User: The target is an IPExxxVDY family protein from a Bacteroidales bacterium, possibly a single domain: MGYTGKIKKFHLSASDDDIPSLIGIVSSEPDYRLSLKLNRKLGIALKSISPVEFADETGAEFRFSRFSDSPSHPTSGLQLVCNRSLRNFLLPKLKNIDFLILIPGSTDEQILEKLMADLRETDSISGVFNIDPKALKDKNLKYLF

The starting binder is a 79-residue minibinder: WSEEERRRFLERYPYVVIRIPEDLEVSDERLLAIARRARALAELAESEDEAREWVEVLRRILQRAFGAPVELELEEEEN

Predicted structure:
């Protein structure tokens, strides 16, 4: 037997869930320009990482650019993800949203409020929305989280 | 399913089991974060079948990211 694996078993309660905070951004900026503006405004270093990719039932492939300030552990930091690619949407229930920002669900509420205020102060951002993933009920959330 | 049905499912399956190759360097902290993601996906699902489907999507994503086989399962409480 050449395979030796390790098994980790975690006991978790409902309160241990880590559902990210989801922020919707309305902006006509190209993804790379927005990422640079956010780096300056927020004092972070967003870098391009692997895109969100999936195929639908017909085999059509979809690809949405993604950026992270923690490229080795994206879920530990801030992610910027395109919600629109040509005529396609990552989260189709959010057709008025151009970009999504994800941050850890454990992020303090005051920090989240400061982030949203900073985003609203960023030029070329015309809308900032806190979106409840549980209420959205978009099946494509499985590809984003 | 109803909120109560979802809660009963999550209470019945409180374990997340992750199996990866021995030589893959992944910290316990990162594995715990993955386990929490699996539970979060199950909580967002609208049926038991959908919860298991979404956990399987996560497994496939992790397998691609690690470049190695990954098992990821929600398991029952053992008596």
């Amino acid at each position: 037997m050449g395979y030796t694996g390790k098994i980790k078993k975690f006991h978790l309660s409902a309160s241990d869930d880590d559902i990210p905070s989801l922020i919707g951004i309305v902006s006509s900026e190209p993804d790379y320009r927005l990422s640079l503006k956010l780096n300056r405004k927020l004092g972070i270093a967003l870098k391009s990482i692997s895109p969100v990719e999936f195929a639908d039932e017909t085999g059509a492939e979809f690809r949405f650019s993604r950026f992270s300030d923690s490229p080795s552990h994206p879920t530990s930091g801030l992610q910027l993800v395109c919600n629109r690619s040509l005529r396609n949407f990552l989260l189709p229930k959010l057709k008025n949203i151009d970009f999504l920002i994800l941050i850890p669900g454990s992020t303090d509420e005051q920090i989240l409020e400061k982030l949203m205020a900073d985003l609203r102060e960023t030029d070329s951002i015309s809308g900032v929305f806190n979106i409840d993933p549980k209420a959205l009920k978009d099946k494509n959330l499985k590809y984003l989280f | 399913w109803s909120e109560e049905e979802r809660r009963r499912f999550l209470e019945r399956y409180p374990y997340v089991v992750i199996r990866i190759p021995e030589d893959l360097e992944v910290s316990d902290e990162r594995l715990l974060a993955i386990a929490r993601r699996a539970r979060a996906l199950a909580e967002l699902a609208e049926s038991e079948d959908e919860a298991r489907e979404w956990v399987e999507v996560l497994r496939r994503i992790l397998q691609r990211a690690f470049g190695a086989p990954v098992e990821l399962e929600l398991e029952e409480e053992e008596n």

Where do they meet?

Reply: The binder's first strand pairs with the target's K6 to L12. Its second helix runs past target F10, L12 and I19, and its third lies against K139, K142 and Y143. All structures and outcomes here are computed predictions, not measurements, and only experiments could confirm them.

User: What does I20->Y do? The isoleucine rests against target K6 and pairs with its backbone.

Reply: It ranks about level with the start, which remains the current lead. Tyrosine keeps the same contacts, probably because backbone pairing depends little on this side chain.

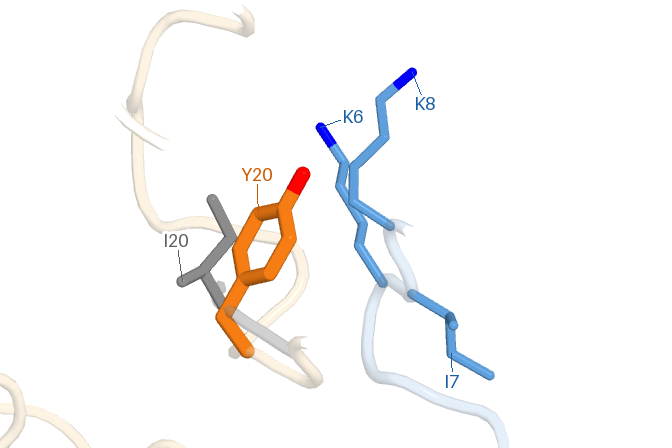
I20->Y beside target K6, I7 and K8, with the old side chain gray, the new one orange and target residues blue. Each close-up shows one of several predicted models, with close polar atoms joined by dashes; some don't hold up in repeat predictions, and the text doesn't count them.

User: And I20->Y/R30->E? Binder R30 leans on target H73.

Reply: The calculation has no real preference, so the lead stays. Y20 adds a hydrogen bond to target Y3's backbone, while E30 finds no lasting partner.

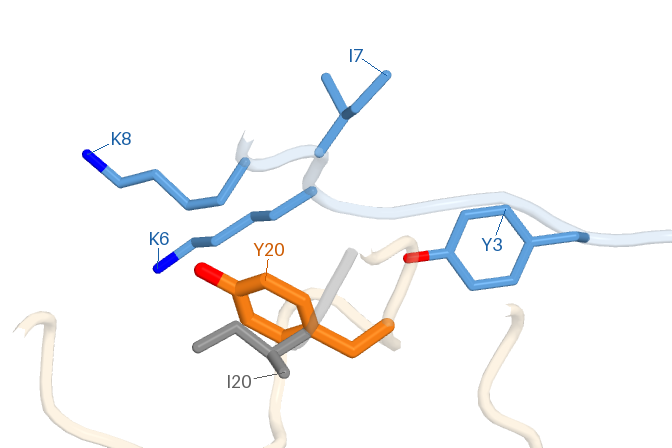
I20->Y with target Y3, K6, I7 and K8.

User: What about V16->D/E78->W? V16 pairs with target F10's backbone, and E78 forms a salt bridge with target K9.

Reply: This design is strongly disfavored by the calculation, which cannot place it reliably. Aspartate suits strands poorly and tryptophan cannot make the salt bridge, so either could be responsible.

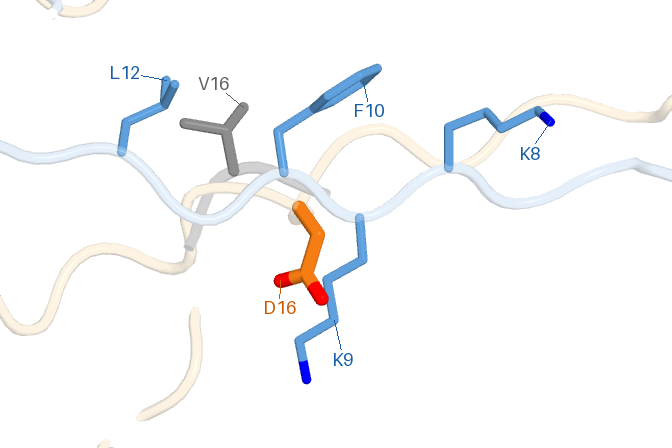
V16->D, laid onto the lead's pose, near target K8, K9, F10 and L12.

User: How does R39->Y/V57->E fare? R39 bonds to target D17 and the L12 and S13 backbone; V57 touches target K142 and Y143.

Reply: It is far less likely to bind, by the model, and has no dependable pose. Tyrosine lacks the charge that suits D17, and glutamate may be too polar for valine's spot.

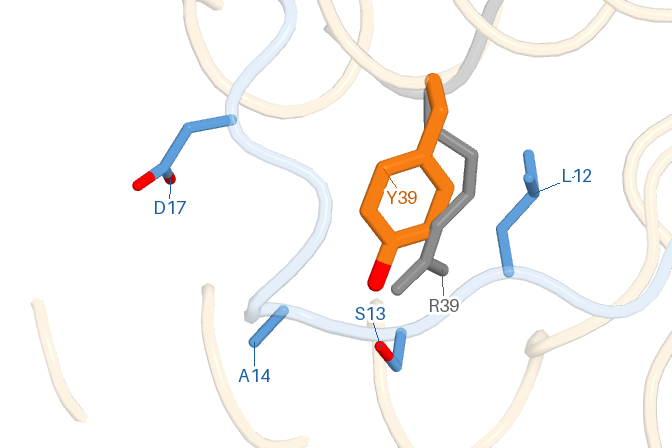
R39->Y with target L12, S13, A14 and D17.

User: And I18->K/R30->Y? I18 pairs with target K8's backbone and touches F10, while R30 meets H73.

Reply: The pair ranks much worse, with no trustworthy complex. A charge beside the target's nonpolar F10 is a plausible cause, though the tyrosine could contribute.

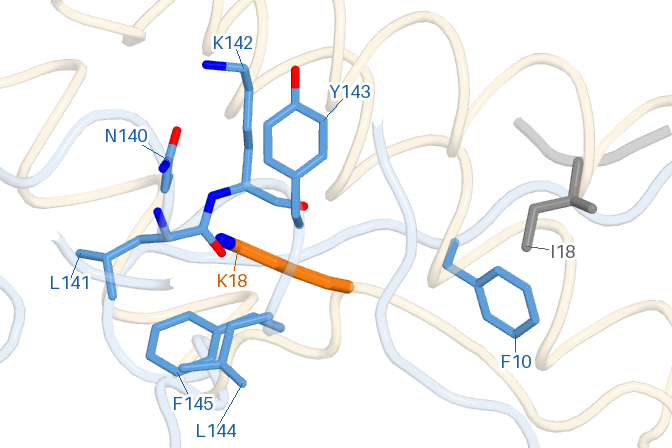
I18->K, laid onto the lead's pose, with target F10 and N140 to F145.

User: What of L44->F? The leucine sits among target I19, P133, K134 and F145.

Reply: The calculation heavily disfavors it and yields no convincing arrangement. Both side chains are hydrophobic, so the rigid ring is probably too bulky for this pocket.

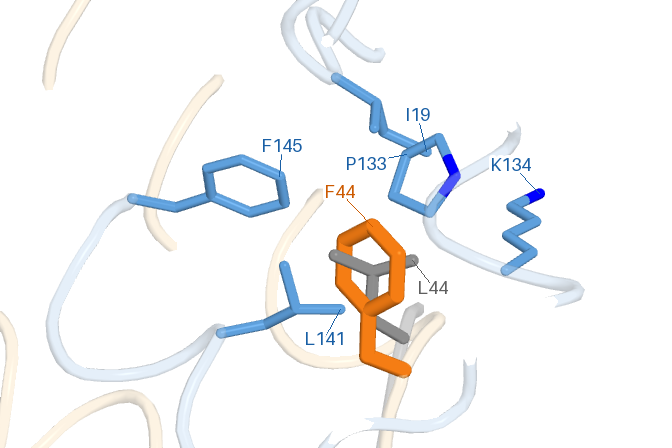
L44->F among target I19, P133, K134, L141 and F145.

User: How about P14->D/D28->Y? P14 touches target H11 and pairs with L12's backbone; D28 forms a salt bridge with target K8.

Reply: By the model, binding becomes much less likely, and the placement is uncertain. Losing proline's rigidity at the strand's entrance, the charge pair, or both may explain it.

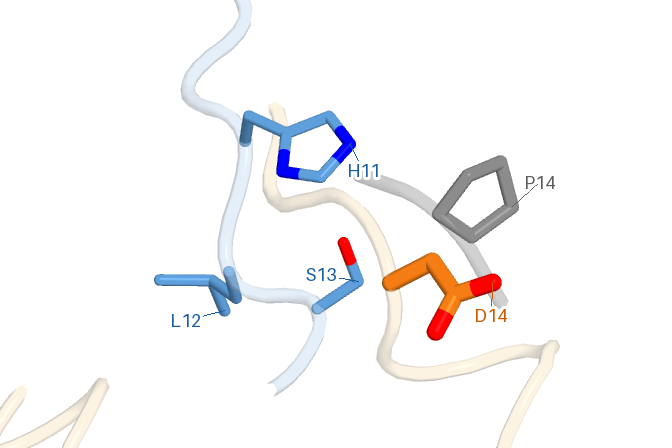
P14->D beside target H11, L12 and S13.

User: And Y15->S/E50->D? Y15 lies over target K9 and H11, and E50 grazes target K139.

Reply: This ranks worse. Serine keeps K9 but loses H11, D50 has no stable contact, and binder R36, E46 and W54 lose contacts too. The missing aromatic cover may matter, but it is not tested alone.

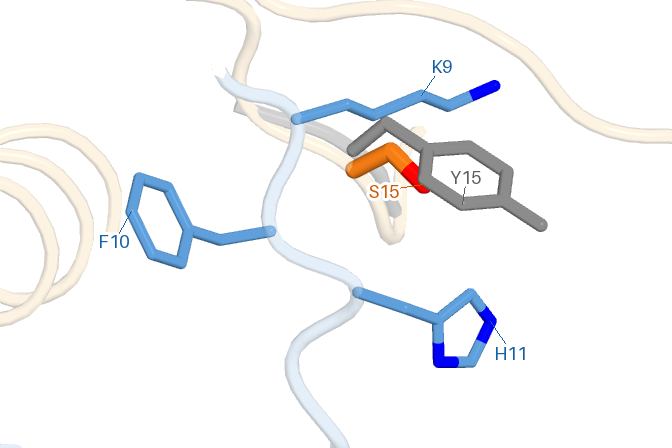
Y15->S with target K9, F10 and H11.

User: What happens with R30->E/I61->Y? R30 rests on target H73, and I61 just brushes target K142.

Reply: The design is favored by the calculation and becomes the current lead. E30 lies along target H73 to T75 and hydrogen-bonds to T75 and S76. Y61 hydrogen-bonds to target R66 and Q79 and touches P74. Since E30 found no partner earlier, the two may cooperate in holding this loop.

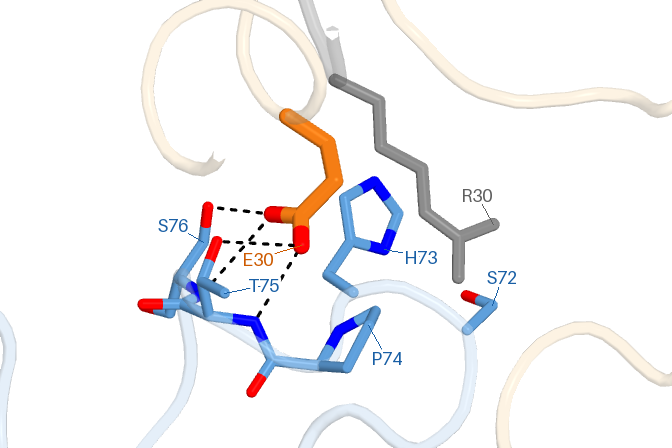
R30->E against the target loop from S72 to S76.

User: From there, V17->I/Y61->R? V17 touches target K9, and Y61 engages target R66, P74 and Q79.

Reply: The ranking hardly moves, and the lead is retained. I17 still touches K9. R61 hydrogen-bonds to target F145's backbone but sits near the like-charged R66. Tyrosine's particular bonds thus seem replaceable.

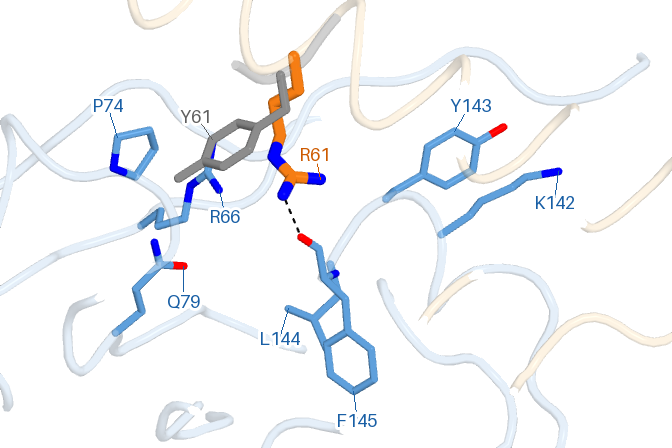
Y61->R near target R66, P74, Q79 and F145.

User: What about I18->G/E50->P? I18 contacts target K8 and F10, while E50 skims K139.

Reply: The calculation disfavors this sharply and finds no reliable pose. Glycine, like lysine earlier, removes a branched hydrophobic partner for F10, but proline could also disturb the binder's third helix.

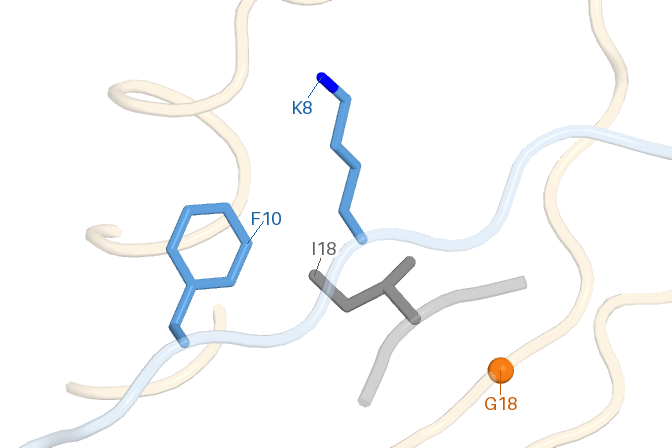
I18->G, laid onto the lead's pose, beside target K8 and F10.

User: And I20->Y on the current lead, where the isoleucine still meets target K6?

Reply: Here it is more likely to bind, by the model, and is carried forward. Y20 keeps the same K6 contacts, and binder A33 now touches target T75. These contacts do not really explain the gain, which seems to depend on the surrounding sequence.

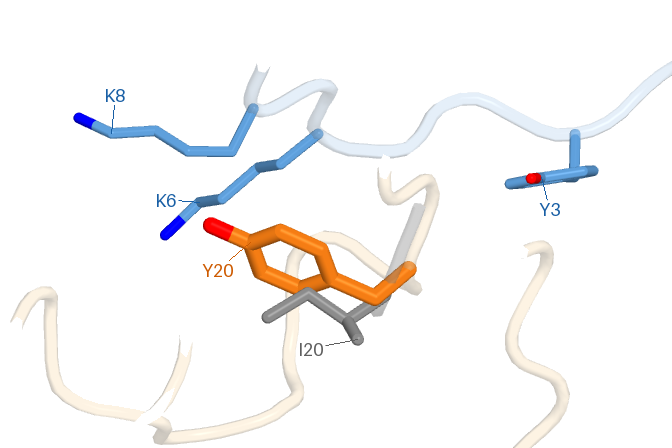
I20->Y with target Y3, K6 and K8.

User: How does P21->F/E53->N do? P21 lightly touches target G5 and K6, and E53 forms a salt bridge with target K142.

Reply: It ranks far worse. F21 reaches target Y3, but N53 only grazes K142, and binder E30 loses its hold on target P74 and its hydrogen bonds to T75. The lost charge pair or a loosened binder loop could be the cause.

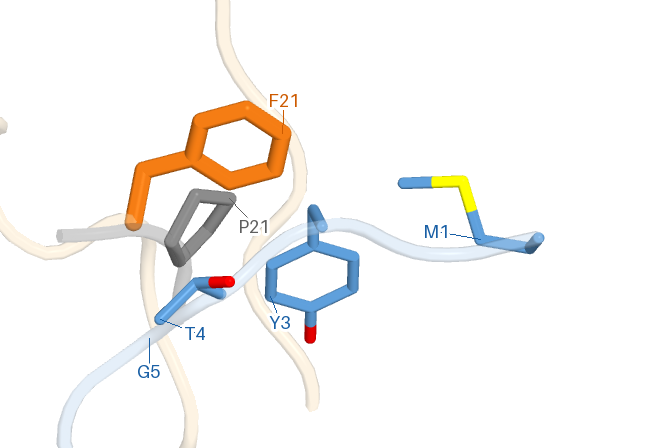
P21->F near target M1, Y3, T4 and G5.

User: And A33->R/L41->M? A33 sits against target T75 and S76, and L41 against target F145.

Reply: The calculation favors this pair, making it the current lead. R33 touches target P104 and hydrogen-bonds to S106 and the T75 backbone, while M41 scarcely reaches F145. Binder R36 gains contacts with target D16 to D18, although E30 lets go of S76. Arginine's reach plausibly helps, but neither replacement is isolated.

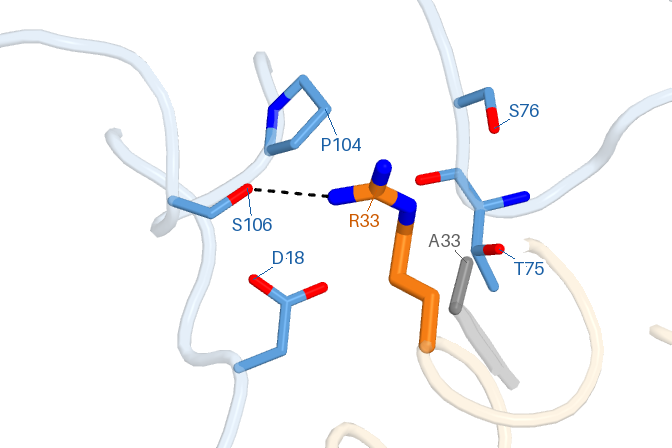
A33->R with target D18, T75, S76, P104 and S106.

User: What of L31->V/L58->V? L31 lies against target K8 and F10, and L58 has slight contact with target F145.

Reply: The model makes binding far less likely and gives no credible placement. Valine is shorter and less suited to helices, so either replacement might leave a gap or weaken the fold.

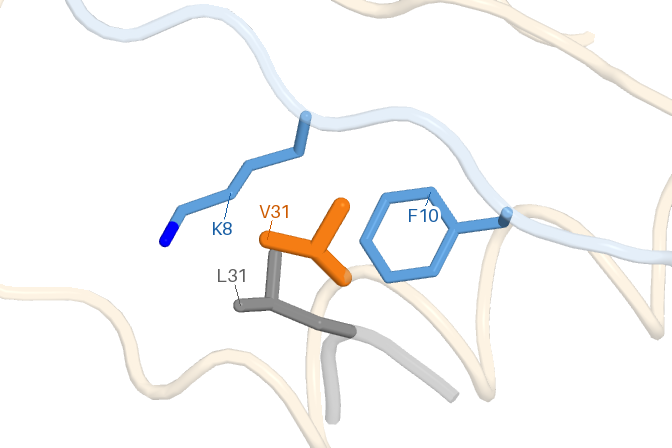
L31->V beside target K8 and F10.

User: And R36->Q/E53->Y? R36 touches target L12, D17 and D18 and forms a salt bridge with D16; E53 forms one with K142.

Reply: This is strongly disfavored by the calculation, with the pose unresolved. Both replacements remove a charge complementary to the target, a likely reason, though their effects cannot be separated.

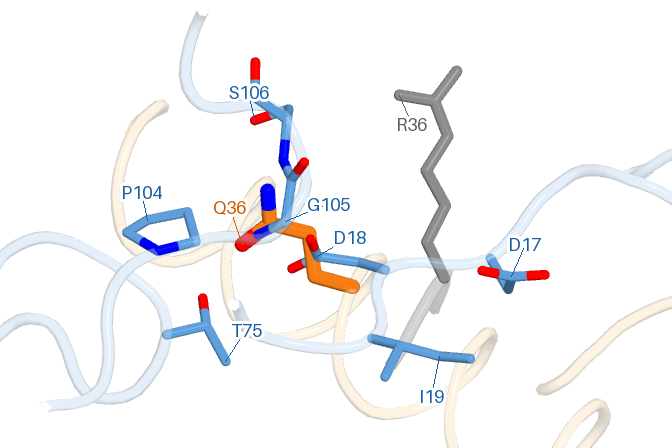
R36->Q, laid onto the lead's pose, near target D17, D18, I19 and T75.

User: Which design comes out best overall?

Reply: The one carrying I20->Y/R30->E/A33->R/L41->M/I61->Y, which ranks far better than the start and has a confidently predicted interface: WSEEERRRFLERYPYVVIRYPEDLEVSDEELLRIARRARAMAELAESEDEAREWVEVLRRYLQRAFGAPVELELEEEEN

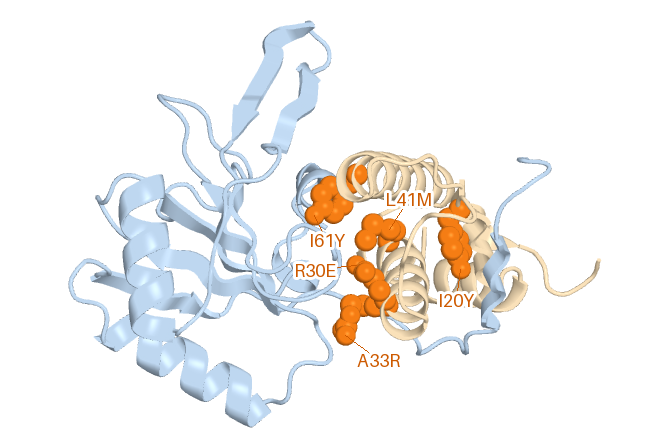
The final complex, with the target pale blue, the binder pale orange and side chains that differ from the start as orange spheres.

User: What does this target want from a binder?

Reply: The predictions favor a strand at binder positions 14 to 20 paired with target K6 to L12, with an aromatic residue at 15 and hydrophobic I18, L31 and L32 around target F10. They favor leucine over phenylalanine at binder 44, in the pocket by target I19 and F145.

The best design matches charges: binder R36 and R37 face the target's acidic D16 to D18, with R39 alongside, while binder D28 and E53 meet target K8 and K142. Long polar side chains at binder 30, 33 and 61 engage the target's H73 to T75 loop and its surroundings, and position 61 appears to accept tyrosine or arginine.

The predictions argue against crowding binder position 44, putting aspartate at 16 or lysine or glycine at 18, shortening the leucines at 31 and 58, and removing salt bridges. Only the first of these cautions rests on a single replacement; the others are inferred from pairs.